Mutational analysis of an antibody Fv designed against PqqD

The binder covers a patch of coenzyme PQQ synthesis protein D (PqqD) from Sphingomonadaceae in which a short strand, with its flanking loops, lies beside a helix. The strand offers backbone hydrogen bonds, and the two elements together present a largely hydrophobic surface with polar margins.

Target sequence: MIVRKQGDWLTASVGDEVLMMSADHGTYVGLNAVGARIWTLLDEIDDREDLCARLCEEFTVTPEVCAREVTMFLDALAAQGAIISEPSGGRSP

Starting Fv sequences: VH: QVQLQESGPGLVKPSETLSLTCTVSGFSDDYASWHWVRQAPGKGLEWLGVIYSSGMKAYNTPFTSRLTISVDTSKNQFSLKLSSVTAADTAVYYCARSEDGSIDHWGQGTLVTVSS VL: EIVLTQSPDFQSVTPKEKVTITCRASQSVDDKFHWYQQKPDQSPKLLIKHASTLVSGIPSRFSGSGSGTDFTLTINSLEAEDAATYYCQQSLYTPLTFGQGTKLEIK

Predicted starting complex, target first:
């Protein structure tokens, strides 16, 4: 399962959160601390399972909770046009 | 079955903050997203913003400096605050739910009038 | 933002006729495209989701077609209760955007 960033997003940190705006999109996006970390990790990691494994270590959560939270954030990011993933819903054989 | 109900003052003075709450009853999937949409009298539908179950928020750019969407999960509510209102903000405000990009549940709508 | 343009803005129709409403997107939205009916003083009601999927409880005289940029809502054999304003909507990317609406009246 491959996930990649797309679009030109301007970001600013406010505490643990990130604010994002795209010149090409008409939206202003707010990421909480977990979403902000996922956004940063996508610069290093493009495999969904590897992303989940890294977040499980960083946040000390079960793999099941991690997979669910990652799926929810990736789906929301895709709805902003901020990522491309295969297939929709975050799974591929 | 999911049901949505808007509540808040129907009259707001110019320059003040419009504040609405949407109370959600019934169960929804973890992947649902929660939207605010408005409709000025005699006009079309205008999307304002969304909060996802993940906590991510997105706002329509013209409203970025004035709009805040928040959630209170303990009360099954999400809220809208729109600051510095003018007569142009007079509209029926809908809260709404989406699971798959389509908006399959709409609140009843509440008219908010901005007038001196 | 993705602009949706509906045609016509207004149509006066006779009961039992076939009605066609079109919507064009400023860029491809794949099948992330939906149709709504709104009667006076009511909330919008979802009719068709993902271009062509009829929502449960909606009469079978409603159908949708299209993909990419050109979409059509069809009402086969219009009934008096179908007098309403119809909106298209895309959900490929936020901001979610709506067409300007098509008002249908009964002659």
């Amino acid at each position: 399962m491959i996930v990649r960033k797309q679009g030109d997003w301007l970001t600013a940190s406010v505490g643990d959160e990130v604010l994002m705006m795209s010149a090409d999109h008409g939206t202003y996006v707010g990421l909480n601390a977990v979403g902000a970390r996922i956004w940063t990790l996508l610069d290093e990691i493009d495999d969904r399972e590897d992303l989940c494994a890294r977040l499980c270590e960083e946040f000390t959560v079960t793999p099941e909770v991690c997979a669910r939270e990652v799926t929810m954030f990736l789906d929301a990011l895709a709805a902003q046009g901020a990522i491309i993933s295969e297939p929709s819903g975050g799974r591929s054989p | 079955q999911v049901q949505l109900q808007e509540s808040g003052p129907g009259l707001v003075k110019p320059s003040e903050t419009l504040s609405l709450t949407c109370t959600v009853s019934g169960f929804s999937d973890d992947y649902a997203s929660w939207h605010w949409v408005r409709q000025a009298p005699g006009k079309g539908l205008e999307w304002l913003g969304v909060i996802y179950s993940s906590g991510m928020k997105a706002y329509n750019t013209p409203f970025t400096s004035r709009l805040t969407i928040s959630v209170d999960t303990s009360k099954n509510q999400f809220s809208l605050k729109l600051s510095s209102v003018t007569a142009a903000d007079t509209a029926v405000y809908y809260c709404a739910r989406s699971e798959d990009g389509s908006i399959d549940h709409w609140g009843q709508g509440t008219l908010v009038t901005v007038s001196s | 933002e993705i602009v949706l343009t509906q045609s016509p803005d207004f149509q006066s129709v006779t009961p039992k006729e076939k009605v066609t409403i079109t919507c064009r997107a400023s860029q491809s939205v794949d099948d992330k495209f939906h149709w709504y009916q709104q009667k006076p003083d009511q909330s919008p009601k979802l009719l068709i989701k993902h271009a062509s999927t009829l929502v449960s409880g909606i009469p079978s005289r409603f159908s949708g077609s299209g993909s990419g940029t050109d979409f059509t809502l069809t009402i086969n054999s219009l009934e008096a209760e179908d007098a309403a304003t119809y909106y298209c909507q895309q959900s490929l990317y936020t901001p979610l955007t709506f067409g300007q609406g098509t008002k249908l009246e009964i002659k």

All structures are computed, and the effect of each mutation is inferred from the predicted interface rather than measured. Binder residues are marked heavy or light and numbered sequentially along each chain, not by an antibody scheme; unmarked residues belong to the target. Each mutant is made from, and compared with, the best design so far, called the template.

(1) Heavy S54R with heavy Y59L likely disfavors complex formation. In the template, heavy S54 of CDR-H2 rests against M72 and F73 and makes a backbone hydrogen bond to N32, while heavy Y59 pairs backbones with Y28. The mutant cannot be placed reliably on the target, and neither mutation can be blamed alone.

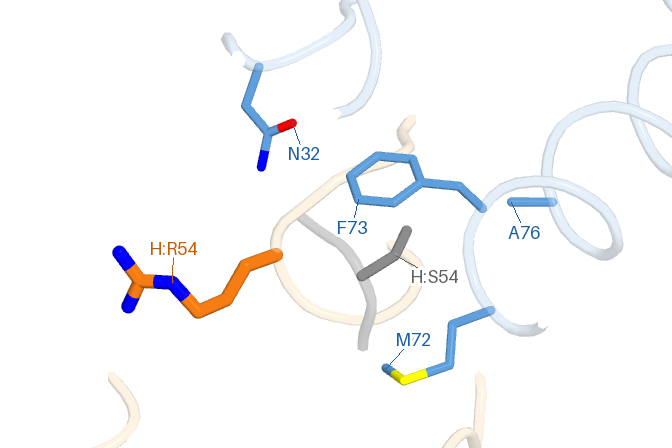
Heavy S54R overlaid on the template near N32, M72 and F73, with the old side chain gray, the new one orange and target residues blue. In every panel, a dashed line is a polar contact in that particular model; the text goes by what most predictions agree on, which may be fewer bonds.

(2) Heavy M56V is predicted to weaken the interaction with the target. This CDR-H2 methionine spans strand and helix, touching V29, L31, F73, A76, L77 and Q80. Short, branched valine probably cannot reach across that surface, although the mutant's binding mode is uncertain.

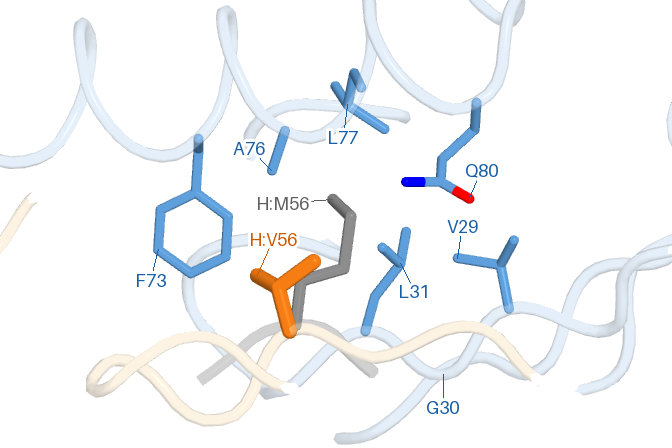
Heavy M56V overlaid on the template near V29, L31, F73 and L77.

(3) After heavy Y31D with heavy S53L, modelled binding falls relative to the template. Heavy Y31 of CDR-H1 lies against M72, which heavy S53 of CDR-H2 only grazes. The new charge or the added bulk could be responsible, but no dependable complex is available to decide.

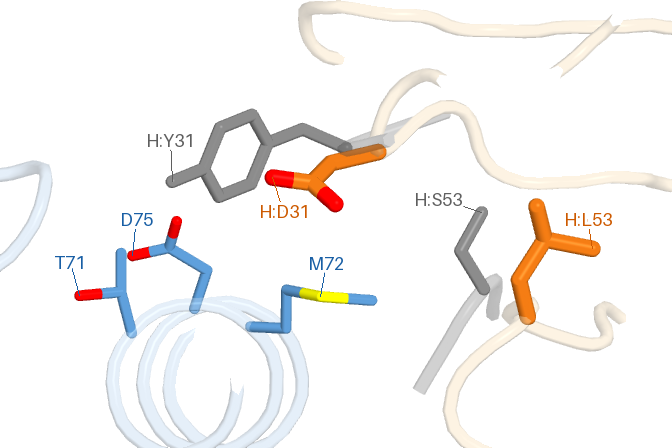
Heavy Y31D and heavy S53L overlaid on the template near T71, M72 and D75.

(4) With heavy Y52V and heavy G55T in place, predicted binding is weaker than the template's. Within CDR-H2, heavy Y52 covers A76 and hydrogen-bonds to Q80, and heavy G55 brushes G30 and N32. The pair removes a phenol ring and restricts a flexible backbone position; the resulting contacts are unresolved.

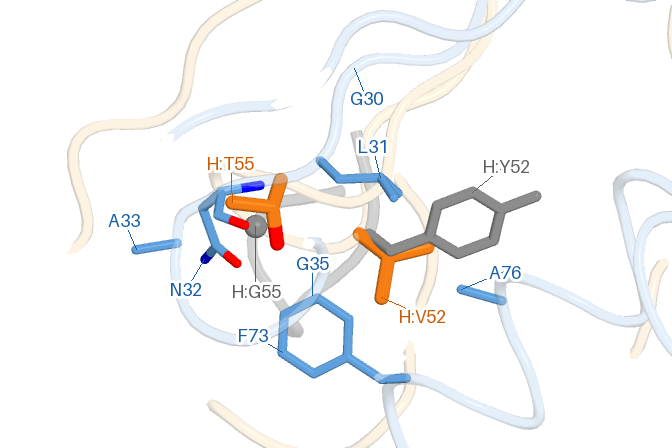
Heavy Y52V and heavy G55T overlaid on the template near G30, N32 and A76.

(5) Heavy Y52V alone likely disfavors complex formation, so it is harmful even without heavy G55T. No reliable pose emerges, but valine plausibly lacks both the reach to cover A76 and a polar group for Q80.

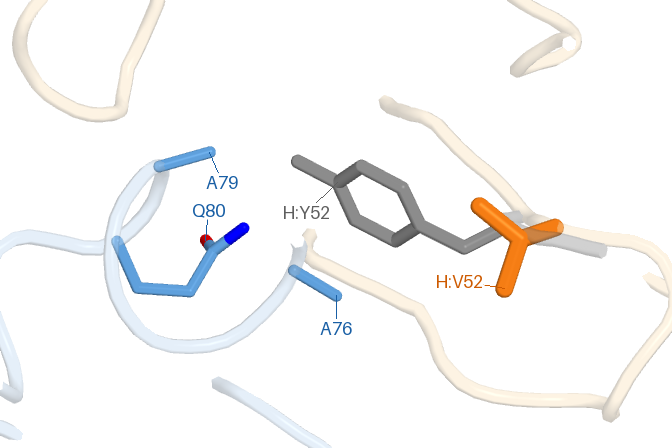
Heavy Y52V overlaid on the template near A76, A79 and Q80.

(6) Heavy Y31T is expected to weaken the interaction. A small, branched side chain replaces the ring that meets M72 on the helix. The mutant's placement is doubtful, so the contacts do not establish the cause.

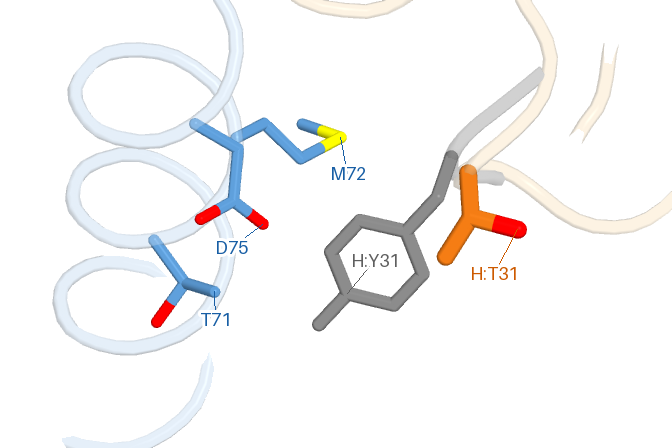
Heavy Y31T beside T71, M72 and D75.

(7) Heavy Y52H with heavy S54V moves computed binding downward. Histidine shortens the side chain that reaches Q80, and valine removes a hydroxyl while adding bulk near M72 and F73. Their effects cannot be separated, and the new interface is poorly defined.

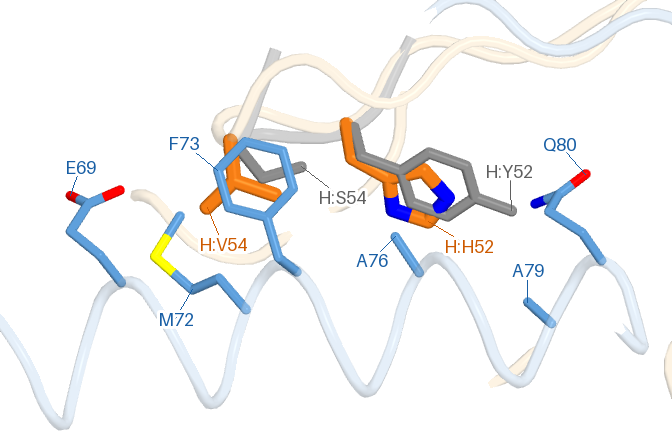
Heavy Y52H and heavy S54V overlaid on the template near M72, F73, A76 and Q80.

(8) With heavy Y31K in place, modelled binding is weaker than the template's. A flexible cation replaces the aromatic contact with M72. Although acidic D75 is nearby, there is no trustworthy pose to support a compensating salt bridge.

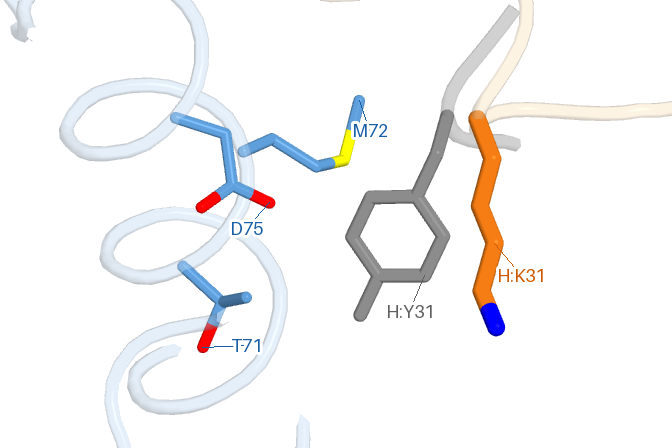
Heavy Y31K overlaid on the template near M72 and D75.

(9) Heavy Y59K with light T94V likely disfavors complex formation. Heavy Y59 and light T94 of CDR-L3 pair backbones with Y28 and A79, respectively, and the threonine also hydrogen-bonds to Q80. Valine keeps threonine's shape without its hydroxyl, a plausible cost, but the lysine may contribute and the mutant's geometry is uncertain.

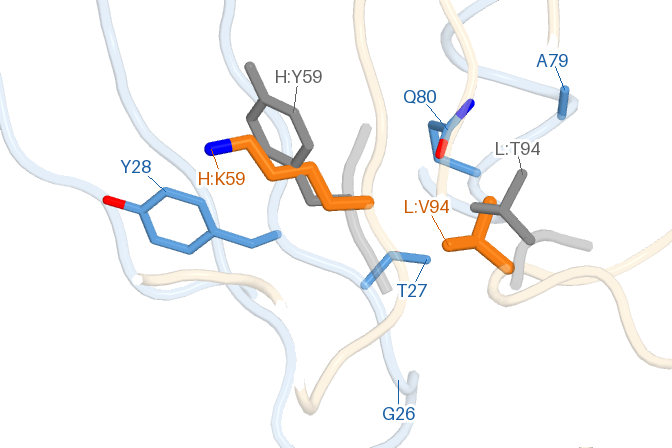
Heavy Y59K and light T94V overlaid on the template near Y28, A79 and Q80.

(10) Heavy Y59M is predicted to strengthen the interaction. The backbone hydrogen bond with Y28 persists, and methionine now also packs against that residue. Its flexible, polarizable side chain probably fits the target's ring better than tyrosine does. This mutant becomes the template.

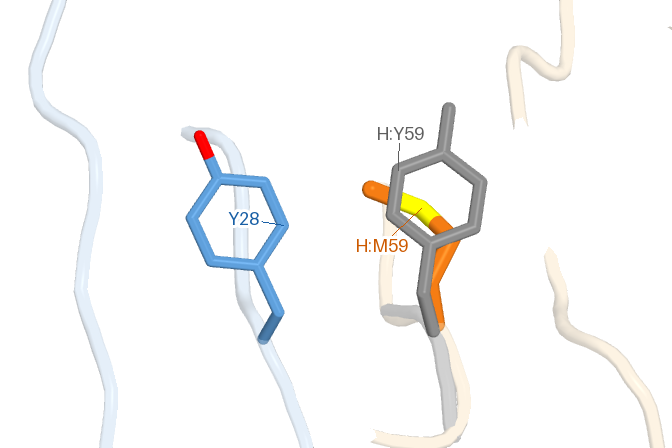
Heavy Y59M beside Y28.

(11) After light P95H, modelled binding drops sharply. The CDR-L3 proline sits against G26 and T27, where the strand begins. Histidine may be too large here, or may loosen a loop that proline stiffens; its own contacts cannot be assigned.

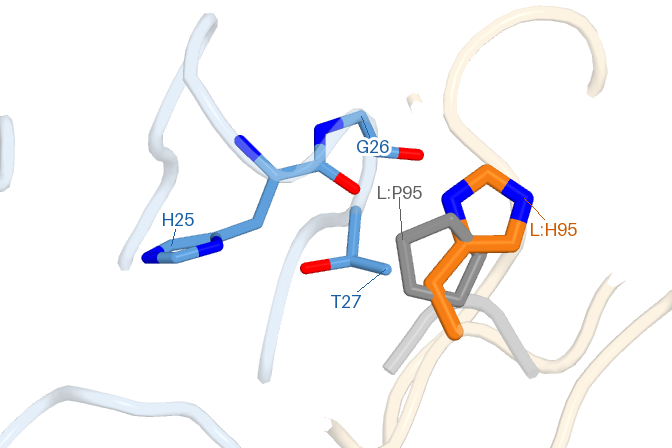
Light P95H beside H25, G26 and T27.

(12) With light Y93L in place, predicted binding is far stronger than the template's. The CDR-L3 tyrosine touches G81, just beyond the helix, whereas leucine packs against A79 within it. Elsewhere, heavy L67 gains a backbone hydrogen bond to Y28, heavy T61 trades a hydrogen bond to T27 for packing, and heavy S54 loses contact with M72 and F73. The smaller aliphatic group may let the whole Fv settle differently. The mutation is carried forward.

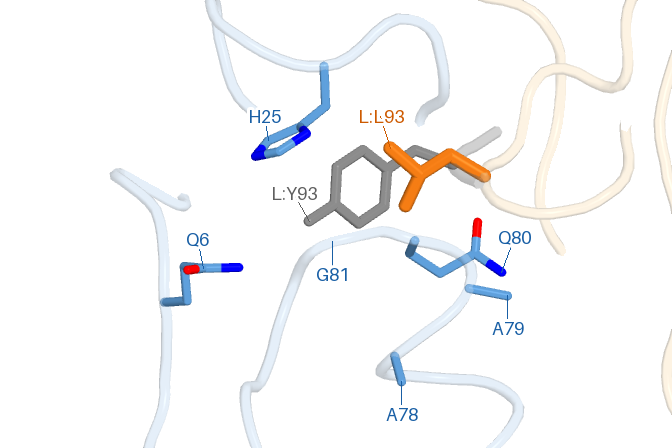
Light Y93L beside H25, A79 and G81.

(13) Light P95F likely disfavors complex formation strongly. The proline's contacts with G26 and T27 give way to an undetermined binding mode. Since a nonpolar ring fails as histidine does, size or backbone constraint probably matters more than polarity.

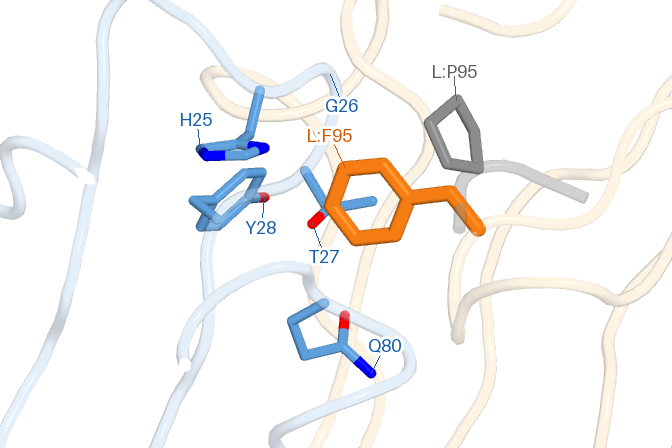
Light P95F overlaid on the template near G26 and T27.

(14) Light T94P is expected to weaken the interaction greatly. Threonine hydrogen-bonds to T27, Q80 and the backbone of A79. Proline touches the same residues but, having neither a hydroxyl nor a backbone NH, makes none of these bonds. Heavy L67 also loses its bond to Y28, and new heavy-chain packing on T71, M72 and Q80 apparently does not compensate.

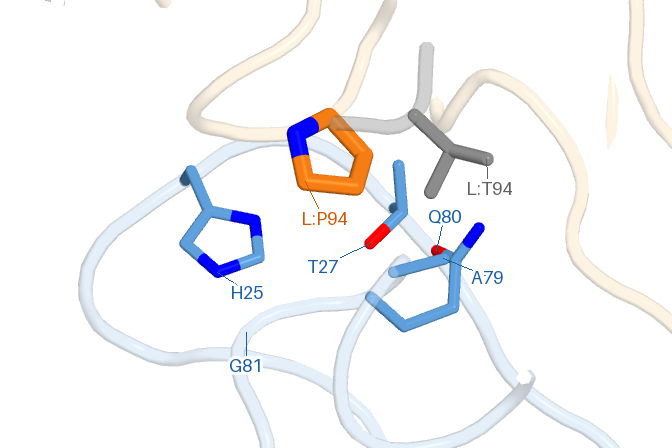
Light T94P beside T27, A79 and Q80.

(15) Heavy Y52L moves computed binding far downward. Leucine retains hydrophobicity for A76 but cannot reproduce tyrosine's hydrogen bond to Q80. The mutant has no credible pose, yet together with the valine result it suggests a need for the ring, its hydroxyl or both.

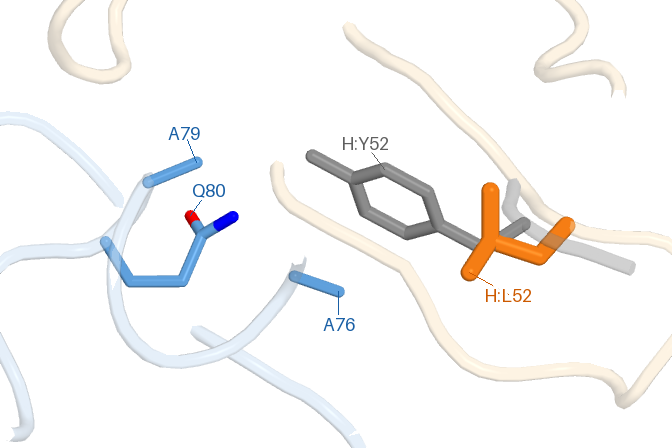
Heavy Y52L overlaid on the template near A76 and Q80.

(16) With heavy Y31G and heavy S54T in place, predicted binding is stronger than the template's. Glycine all but gives up tyrosine's contact with M72, while threonine keeps the backbone bond to N32 and restores packing on M72 and F73. Its extra methyl group may fill space against the helix, though neither mutation is tested alone. Heavy Y31 is evidently dispensable in this setting, and both mutations are retained.

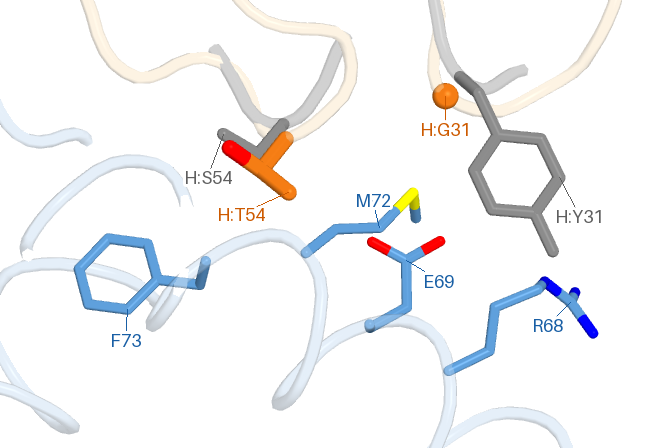
Heavy Y31G and heavy S54T beside M72 and F73.

(17) Heavy K57S likely disfavors complex formation. Either residue at this CDR-H2 position pairs backbones with G30, so local contacts do not explain the result. The cost may be indirect, as the hydrogen bonds from heavy Y52 to Q80 and from light T94 to A79 disappear, although heavy A58 gains contact with Q80.

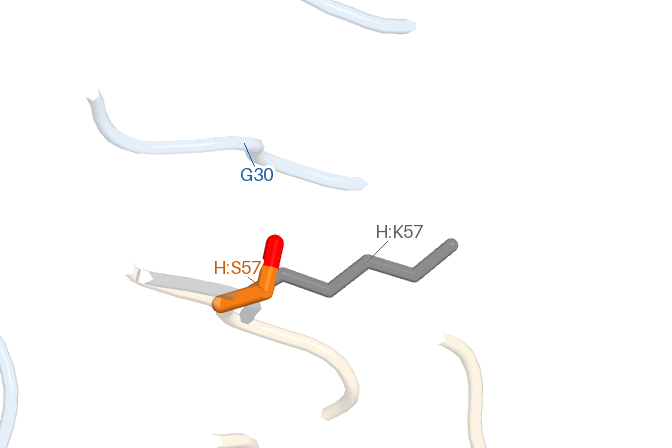
Heavy K57S beside G30.

(18) Heavy T54R is predicted to weaken the interaction. Arginine keeps the N32 bond and M72 contact and forms a salt bridge with E69, but it loses F73 and approaches positively charged R68. Repulsion and lost packing probably outweigh the new ion pair.

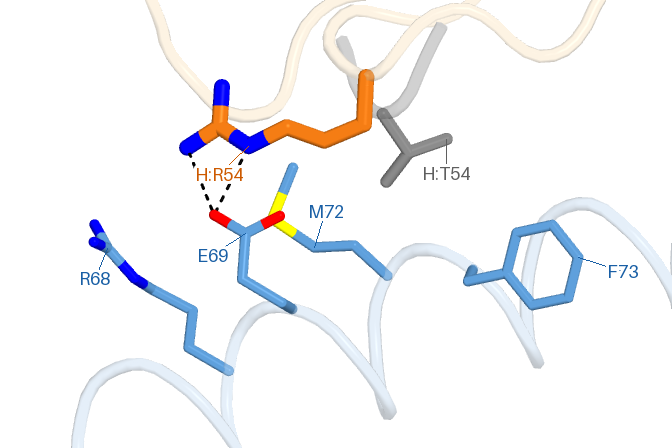
Heavy T54R beside R68, E69, M72 and F73.

The best design is mutant 16, carrying heavy Y31G, heavy S54T, heavy Y59M and light Y93L. Its interface is modelled with confidence, and its predicted binding is far stronger than that of the starting Fv.

Final Fv sequences: VH: QVQLQESGPGLVKPSETLSLTCTVSGFSDDGASWHWVRQAPGKGLEWLGVIYSTGMKAMNTPFTSRLTISVDTSKNQFSLKLSSVTAADTAVYYCARSEDGSIDHWGQGTLVTVSS VL: EIVLTQSPDFQSVTPKEKVTITCRASQSVDDKFHWYQQKPDQSPKLLIKHASTLVSGIPSRFSGSGSGTDFTLTINSLEAEDAATYYCQQSLLTPLTFGQGTKLEIK

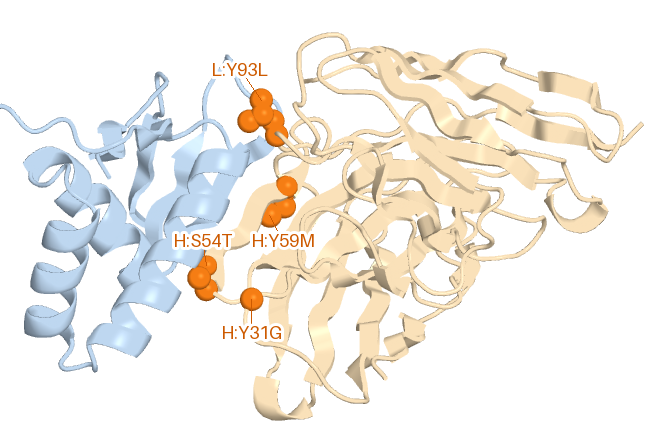
The final complex, with the target pale blue, the binder pale orange and side chains that differ from the start as orange spheres.

The predictions favor a binder that follows the target's strand with backbone hydrogen bonds, from heavy K57, heavy M59 and heavy T61 to G30, Y28 and G26, supported by framework contacts to T27 and Y28. Packing is best served by flexible hydrophobic side chains at heavy 56, between strand and helix, and at heavy 59, against Y28. Leucine suits light 93, and compact threonine suits heavy 54, at least alongside glycine at heavy 31. Around Q80, the preferred partners are the hydroxyl-bearing heavy Y52 and light T94, with proline kept at light 95.

The predictions disfavor aliphatic replacements at heavy 52, shortening heavy 56 to valine or heavy 57 to serine, removing hydrogen-bond donors at light 94, and aromatic rings at light 95. Threonine or lysine at heavy 31 also fares poorly, as does arginine at heavy 54, where a salt bridge comes with a nearby like charge.